The target is an ADP-ribosyl-(dinitrogen reductase) hydrolase from Acinetobacter, or possibly one domain of that protein. Its site combines aromatic and aliphatic side chains from a helix and several strands with loops bearing many polar and charged residues.

Target sequence: MDVEEPALKFVFSPKISTKLADENHNVSEQEVREAFFNSDGRSLIDPREKHKTNPPTLWFVSETNKGRILKVCYVFDGEHTVYVKTAYEATDNIIRIFEKYSN

The starting design is a helical minibinder of 90 residues: MKKGKNLYSKLLAAAVFLGALDSKGLIKTIEEVRKFMRKNKFKDLKDPKKRKEFLRLLKKHAKEIVKIAEEEASSSYYREFIEFFKALAQ

Here is the predicted structure of the unmutated complex.
Amino acid sequence: MDVEEPALKFVFSPKISTKLADENHNVSEQEVREAFFNSDGRSLIDPREKHKTNPPTLWFVSETNKGRILKVCYVFDGEHTVYVKTAYEATDNIIRIFEKYSN
Amino acid sequence: MKKGKNLYSKLLAAAVFLGALDSKGLIKTIEEVRKFMRKNKFKDLKDPKKRKEFLRLLKKHAKEIVKIAEEEASSSYYREFIEFFKALAQ
């Protein structure tokens, strides 16, 4: 039996893969997928990017399966592809901002 | 429409789109959909019962979702989602 098609496709460019692996980020691709699927879907527009991308760059805060809290920034193609732009451990301030503005 | 996209993939894509609208406060008028999304996580749509309920809610409110999306979308890159919701509205 063939494996079912992936429900969402996550794309990490070589530059992004290198960035996420560095010691300032230290986030695996699997952790990003976990954070995405553990979220309820609310996302904010990245204000640094709202004039520079189409589709817009969005971000959210969510946790990995082990409870690590990440900020994830991505672009969605409107169909099924998520282009990951960055991810890193969320500070308390970032969590507070996300919760304040996603309601 | 390409063959190979399954209902699960389409429902996840719909949830991404609606989640962005929800963050802007744009789906308050379809409270059942808003409540379903906030009560669940994307991973919960792996459960066929959750997918069936979500689809039912999307069909019930499809015309309003199309109206909101067409008023908010400033570009045509969401067109396939709008067509999906239009098909559900029939």
């Amino acid at each position: 039996m063939d494996v079912e098609e992936p429900a969402l496709k996550f794309v990490f460019s070589p530059k992004i893969s290198t960035k996420l692996a560095d010691e300032n980020h230290n986030v695996s691709e699997q952790e990003v997928r976990e954070a995405f699927f553990n979220s309820d879907g609310r996302s904010l527009i990245d204000p640094r990017e709202k004039h520079k991308t189409n589709p817009p760059t969005l971000w959210f805060v969510s946790e990995t399966n082990k409870g690590r809290i990440l900020k994830v920034c991505y672009v969605f193609d409107g169909e099924h592809t998520v282009y990951v732009k960055t991810a890193y451990e969320a500070t308390d301030n970032i969590i507070r901002i996300f919760e304040k503005y996603s309601n | 429409m390409k063959k190979g996209k399954n209902l699960y993939s389409k429902l996840l894509a719909a949830a991404v789109f609606l989640g962005a609208l929800d963050s802007k406060g744009l789906i308050k008028t379809i409270e059942e959909v808003r409540k379903f999304m906030r009560k669940n996580k994307f991973k919960d749509l792996k459960d066929p019962k959750k997918r069936k309920e979500f689809l039912r809610l999307l069909k019930k409110h499809a015309k309003e979702i199309v109206k909101i999306a067409e008023e908010e979308a400033s570009s045509s890159y969401y067109r396939e989602f709008i067509e999906f919701f239009k098909a559900l509205a029939q």

All structures here are computed, and each outcome reflects a prediction about the interface rather than a measured affinity.

At the outset, the binder's first helix lays Leu12, Ala13 and Val16 against a nonpolar patch formed by target Leu8, Phe36, Phe37 and Phe76. Binder residues 38 to 43 meet the target around Phe37 to Arg42, and the fifth helix reaches target Pro55 and Gly78. Each trial alters the current lead, the best design so far, and is compared with it.

Trial 1 changes Val16 to Ile in the first helix, and predicted affinity is higher. Valine touches target Phe36 and Phe76, whereas isoleucine rests on Phe76 alone, and neighboring binder Phe17 now reaches target Gly78. An extra carbon on a similarly branched side chain may fit the aromatic surface better, although the contacts do not establish this. Ile16 is carried forward.

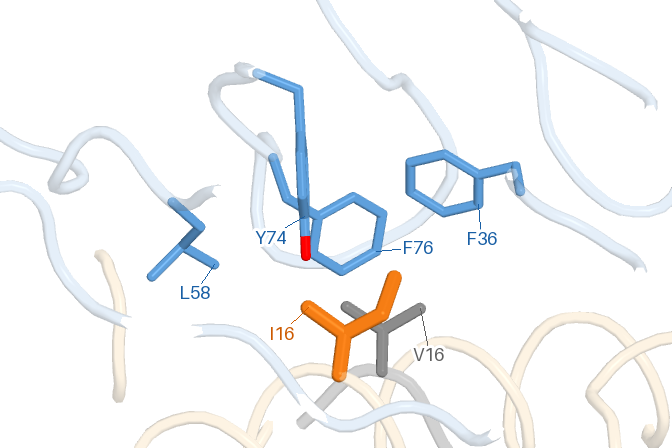
Val16 to Ile, with the old side chain in gray, the new one in orange, and target Phe36, Leu58, Tyr74 and Phe76 in blue. Only one of the repeated predictions is pictured each time, with dashes for its possible hydrogen bonds; only those that persist from model to model count as bonds in the text.

In trial 2, Lys43 to Arg in the third helix leaves predicted affinity about the same. Both long, positive side chains lie against target Phe37 and hydrogen bond to target Asn38, and the backbone hydrogen bond to Phe37 persists. Arginine appears to do the same job, and the current lead keeps lysine.

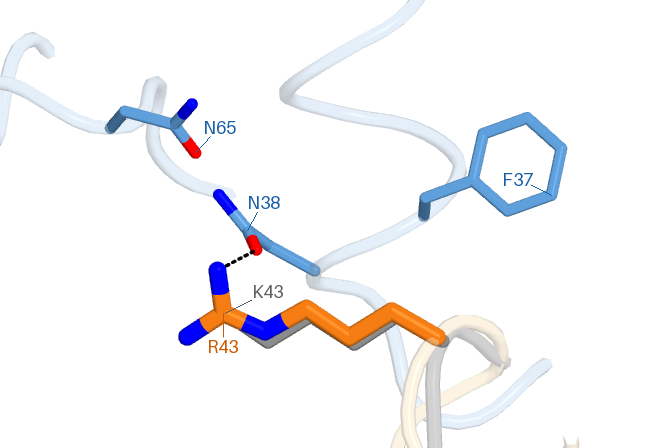
Lys43 to Arg, shown with target Phe37, Asn38 and Asn65.

Trial 3, Lys5 to Ser near the start of the first helix, scores level with the current lead. The lysine rests against target His80, while the short serine finds no lasting partner. That contact therefore seems to contribute little. The change is not kept.

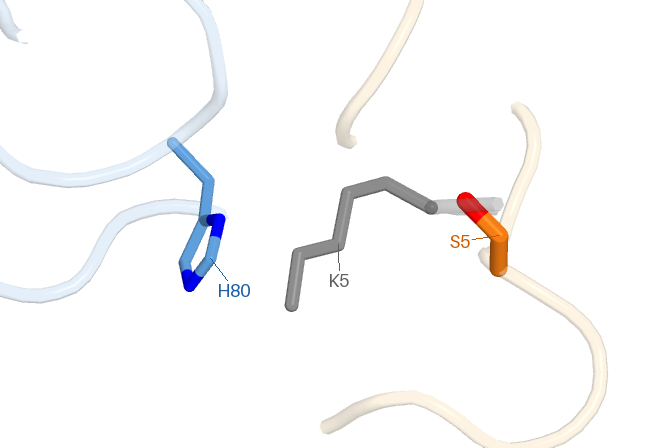
Lys5 to Ser beside target His80.

Changing Met37 to Phe in the second helix, in trial 4, is predicted to weaken binding. Either residue only grazes target Asp40, but binder Phe42 loses its packing against that aspartate, and binder Arg38 its packing against target Asn103. A rigid ring in place of flexible methionine may disturb how these neighbors are presented. Met37 stays.

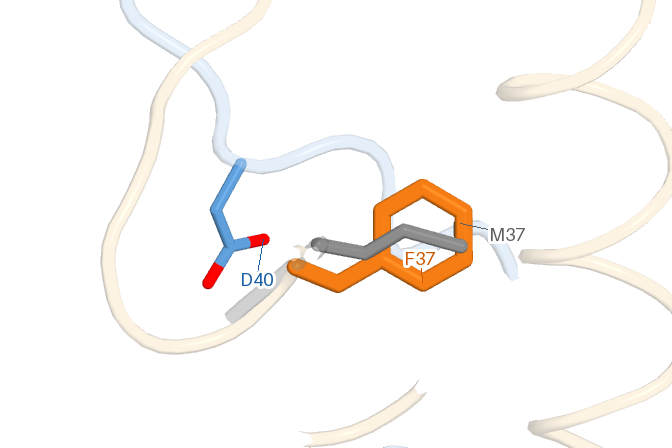
Met37 to Phe near target Asp40.

Trial 5 changes Ser9 to Tyr in the first helix and scores below the current lead. Serine hydrogen bonds to the backbone of target Ala7; tyrosine instead lies against Ala7 and His80. Its hydroxyl sits at the far end of a ring, poorly placed to replace that of serine. The added packing apparently fails to repay the lost bond, and serine is retained.

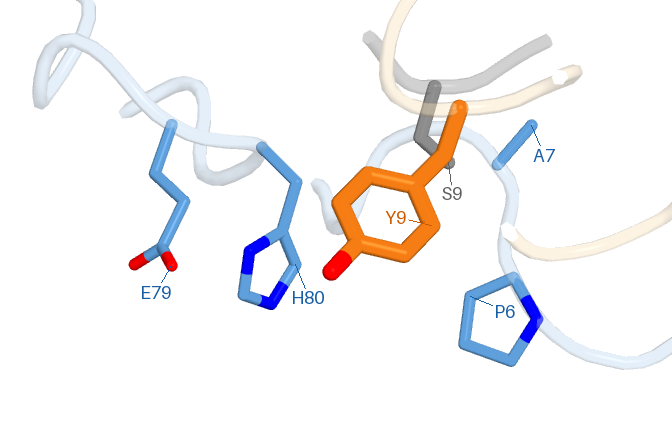
Ser9 to Tyr among target Pro6, Ala7, Glu79 and His80.

Trial 6 combines Ile16 to Leu with Arg38 to Lys, and predicted affinity is much lower. Leucine adds target Leu8 and Tyr74 to the existing contact with Phe76. In the second helix, arginine hydrogen bonds to the backbone of target Ser102 and Asn103; lysine loses these bonds yet remains near the like charge of target Arg42. That is a plausible cost, but the two changes cannot be separated, and neither is kept.

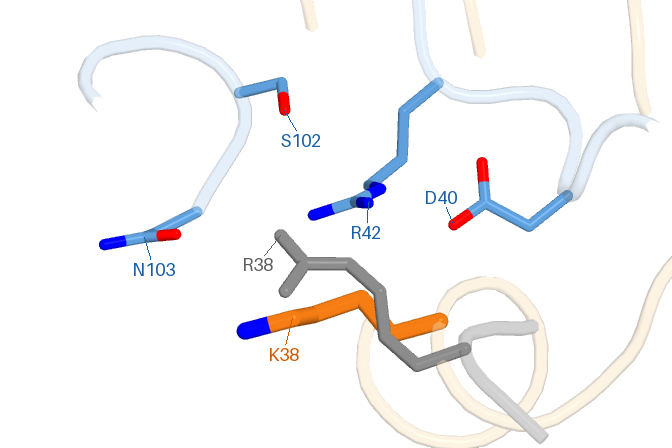
Arg38 to Lys, with target Asp40, Arg42, Ser102 and Asn103.

In trial 7, Lys41 to Met is predicted to weaken binding greatly. From the loop between the second and third helices, lysine lies along target Asn38 and Ser39, whereas methionine only brushes Ser39 and Asp40. It has similar reach but no charge, which may suit this polar, partly acidic stretch poorly. The current lead is unchanged.

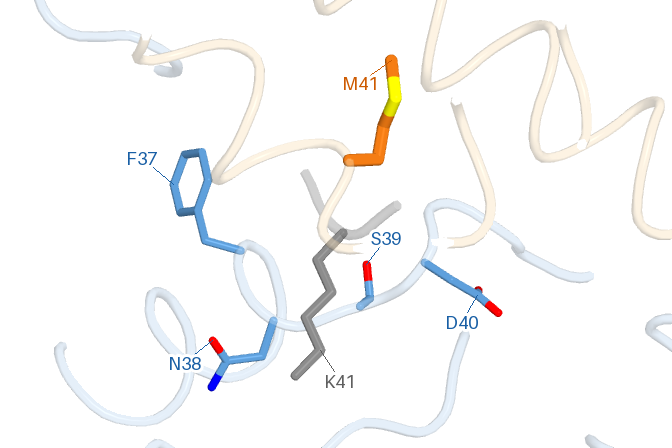
Lys41 to Met alongside target Phe37, Asn38, Ser39 and Asp40.

Trial 8 pairs Ser23 to Tyr with Met37 to Leu, and the design scores below the current lead. In the loop after the first helix, serine touches target Leu44, and tyrosine extends this to Ile45 and Tyr101. Leu37, like methionine, scarcely meets target Asp40. Meanwhile, binder Leu12 loses target Phe37, so new packing at the edge may come at the center's expense. Either change could be responsible, and both are dropped.

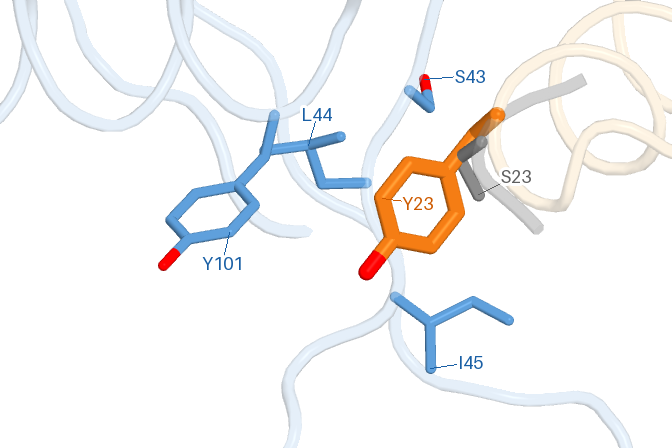
Ser23 to Tyr, shown with target Ser43, Leu44, Ile45 and Tyr101.

With Lys5 to Asn in trial 9, predicted affinity is essentially unchanged. The contact with target His80 gives way to one with target Glu5. Lysine, serine and asparagine all score alike here, suggesting a tolerant position on the rim. Lysine remains.

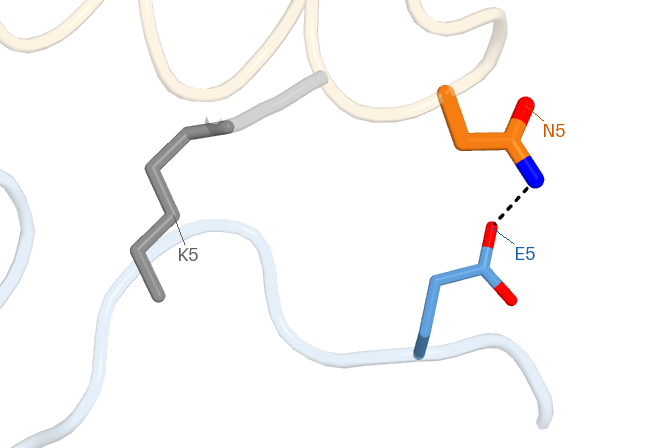
Lys5 to Asn near target Glu5, with the old binder laid onto the new pose.

Trial 10 changes Lys24 to Glu in the second helix and is predicted to strengthen binding. Lysine touches target Ile45, but glutamate has no steady partner on the target. Elsewhere, binder Gly19 gains a backbone hydrogen bond with target Ser43, and binder Ala20 and Tyr78 settle against target Leu58 and Gly78, respectively. The benefit thus seems indirect, perhaps because reversing the charge lets the first helix seat differently. Glu24 joins the current lead.

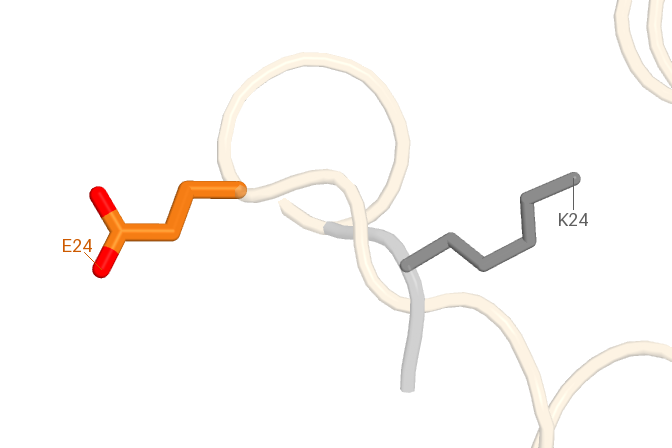
Lys24 to Glu, with the old binder laid onto the new pose and no target residue close enough to be drawn.

Trial 11 makes two changes, Arg38 to His and Phe42 to Gln, and predicted affinity is far lower. Histidine hydrogen bonds to target Arg42 but gives up arginine's salt bridge with Asp40 and its bond to the backbone of Asn103. In the third helix, glutamine loses the ring's packing on target Phe36 and Asp40, along with the backbone hydrogen bond to Phe37. Losing either the charge pair or the aromatic packing could be costly, and their shares are unknown. Both original residues stay.

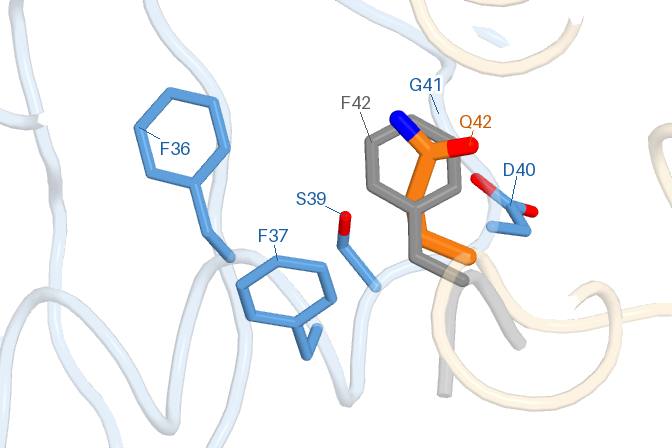
Phe42 to Gln, with target Phe36, Phe37, Ser39, Asp40 and Gly41.

Trial 12 tries Lys43 to Arg again, now with Glu24 present, and scores about the same as the current lead. The contacts with target Phe37 and Asn38 are preserved, so the two basic residues again look interchangeable. The change is not adopted.

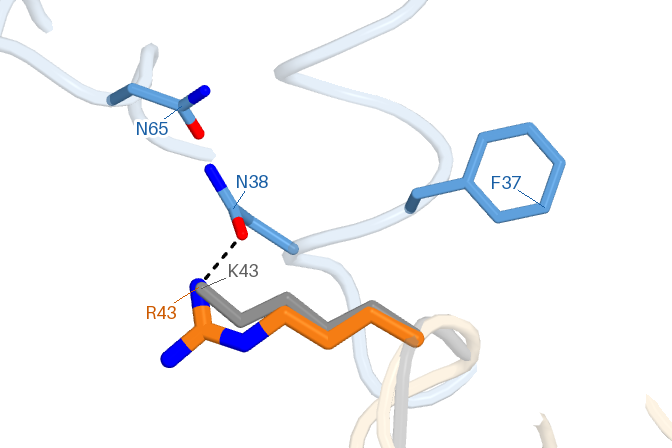
Lys43 to Arg beside target Phe37, Asn38 and Asn65.

In trial 13, Phe81 to Tyr in the fifth helix is predicted to weaken binding. Phenylalanine only skims target Gly78, whereas tyrosine lies against Phe76 and Gly78 and hydrogen bonds to the Phe76 backbone. However, the bond between binder Gly19 and target Ser43 disappears, as does the packing of binder Tyr78. Accommodating the hydroxyl may shift the binder enough to outweigh the local gain. Phe81 is retained.

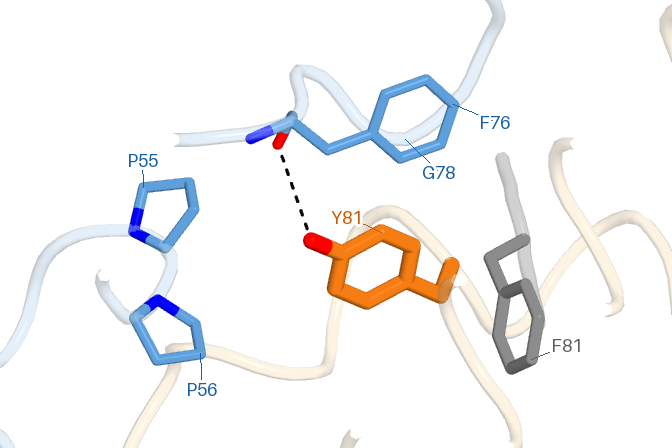
Phe81 to Tyr near target Pro55, Pro56, Phe76 and Gly78, with the old binder laid onto the new pose.

Trial 14 combines Met37 to Phe with Lys43 to Ala and scores far below the current lead. Position 37 still makes only glancing contact with target Asp40. Alanine keeps the backbone bond and packing with target Phe37, but its methyl group cannot hydrogen bond to Asn38. Since Met37 to Phe alone caused a smaller drop in an earlier lead, shortening residue 43 may add to the penalty. Neither change is kept.

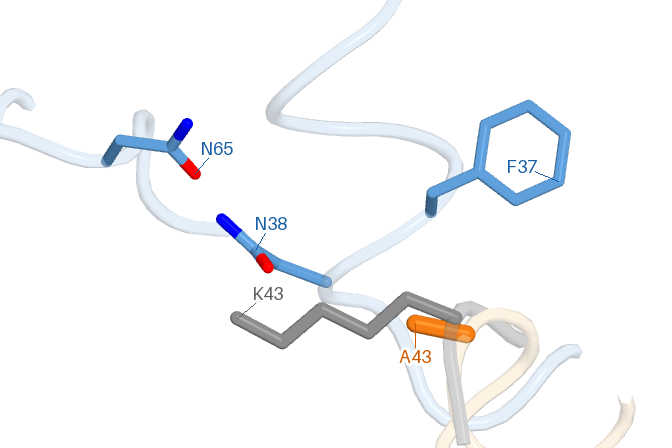
Lys43 to Ala, shown with target Phe37, Asn38 and Asn65.

For trial 15, Ser9 to Leu together with Arg38 to Lys, predicted affinity is much lower. Leucine still touches target Ala7 but has no hydroxyl to bond with its backbone. Lysine hydrogen bonds to target Asn103, yet loses the salt bridge with Asp40 while staying close to Arg42. The result agrees with earlier replacements at both positions without showing which matters more. The current lead stands.

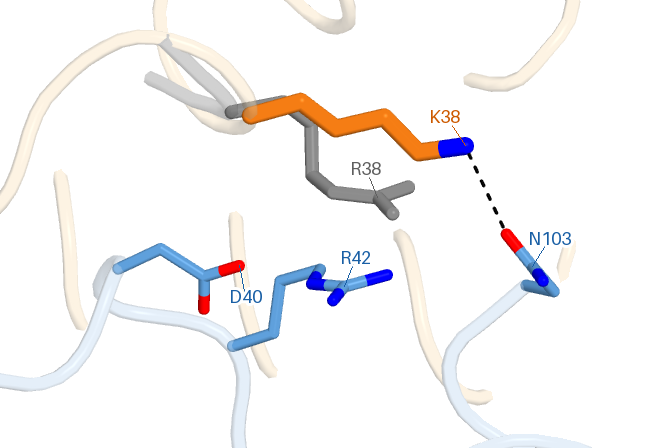
Arg38 to Lys among target Asp40, Arg42 and Asn103.

Trial 16 pairs Ala15 to Lys with Lys43 to Arg, and the design scores above the current lead. Alanine, in the first helix, hardly reaches target Gly41; the longer lysine lies against target Asp40 and hydrogen bonds to its backbone. Arg43 keeps the earlier contacts and adds a hydrogen bond to target Asn65. Because arginine alone made no difference in this same lead, Lys15 is the likelier source of the gain, though the two may cooperate. Both are carried forward.

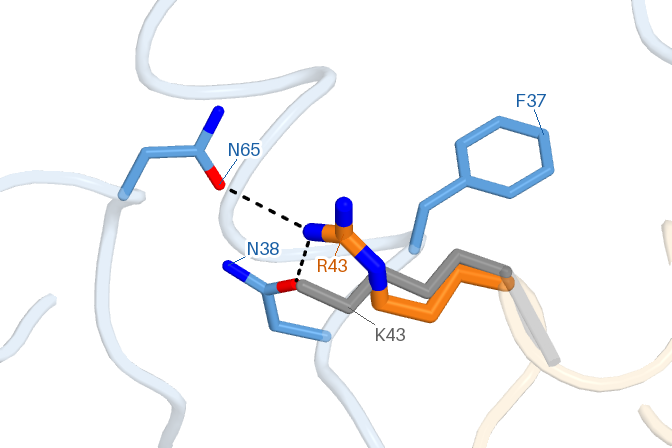
Lys43 to Arg, with target Phe37, Asn38 and Asn65.

Trial 17 changes Ala13 to Leu and is predicted to weaken binding sharply. Both residues touch target Phe76, but along the same helix, binder Tyr8 loses target Ala7, Ser9 loses its hydrogen bond, and Leu12 loses target Leu8. The larger side chain probably wedges the helix away from the surface. Alanine stays.

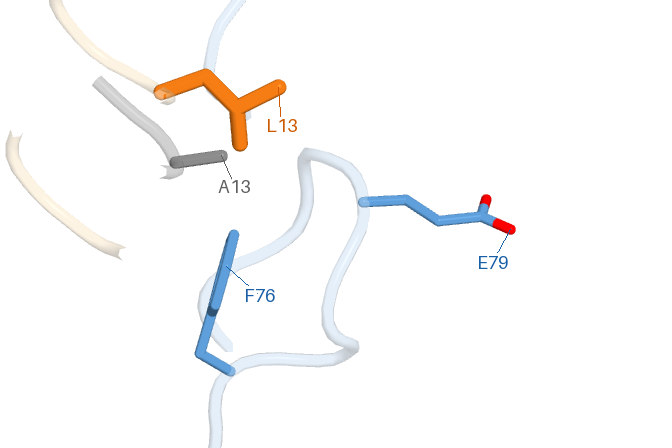
Ala13 to Leu beside target Phe76 and Glu79.

The best design overall comes from trial 16 and carries Ala15 to Lys, Val16 to Ile, Lys24 to Glu and Lys43 to Arg. It scores far above the starting design, and its interface is predicted with confidence.

Final sequence: MKKGKNLYSKLLAAKIFLGALDSEGLIKTIEEVRKFMRKNKFRDLKDPKKRKEFLRLLKKHAKEIVKIAEEEASSSYYREFIEFFKALAQ

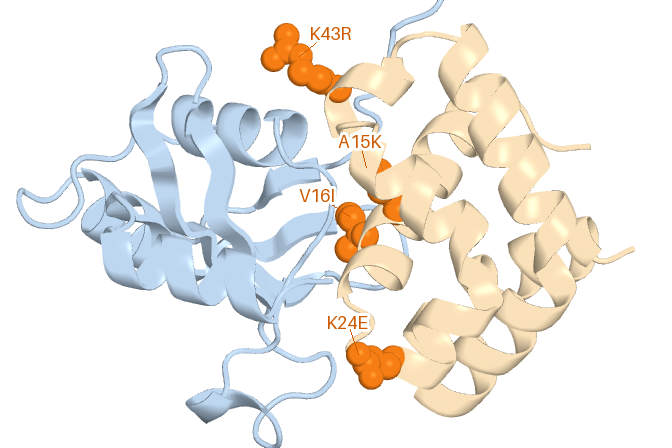
The whole final complex, with the target in pale blue, the binder in pale orange, and side chains that differ from the start as orange spheres.

For this target, the predictions favor a first helix seated closely on the nonpolar patch of Leu8, Phe36 and Phe76. On the binder, that means Leu12 and Ile16 for packing, a small Ala13, and Ser9 to hydrogen bond with the backbone of target Ala7. Binder Gly19 and Ala20 extend the fit to target Ser43 and Leu58, apparently helped from outside the interface by Glu24.

Along the target stretch from Phe36 to Gly41, the predictions favor an aromatic Phe42 on the binder, surrounded by long, basic side chains: Lys15 and Arg38 at target Asp40, Lys41 at Asn38 and Ser39, and lysine or arginine at position 43 to reach Asn38. The evidence for positions 15, 38 and 42 comes only from paired changes. Binder position 5 tolerates several polar residues.

The predictions disfavor bulk at binder positions 9 and 13, methionine at 41, phenylalanine at 37 and tyrosine at 81. More generally, they favor preserving the close fit and its hydrogen bonds over adding local contacts that may displace them.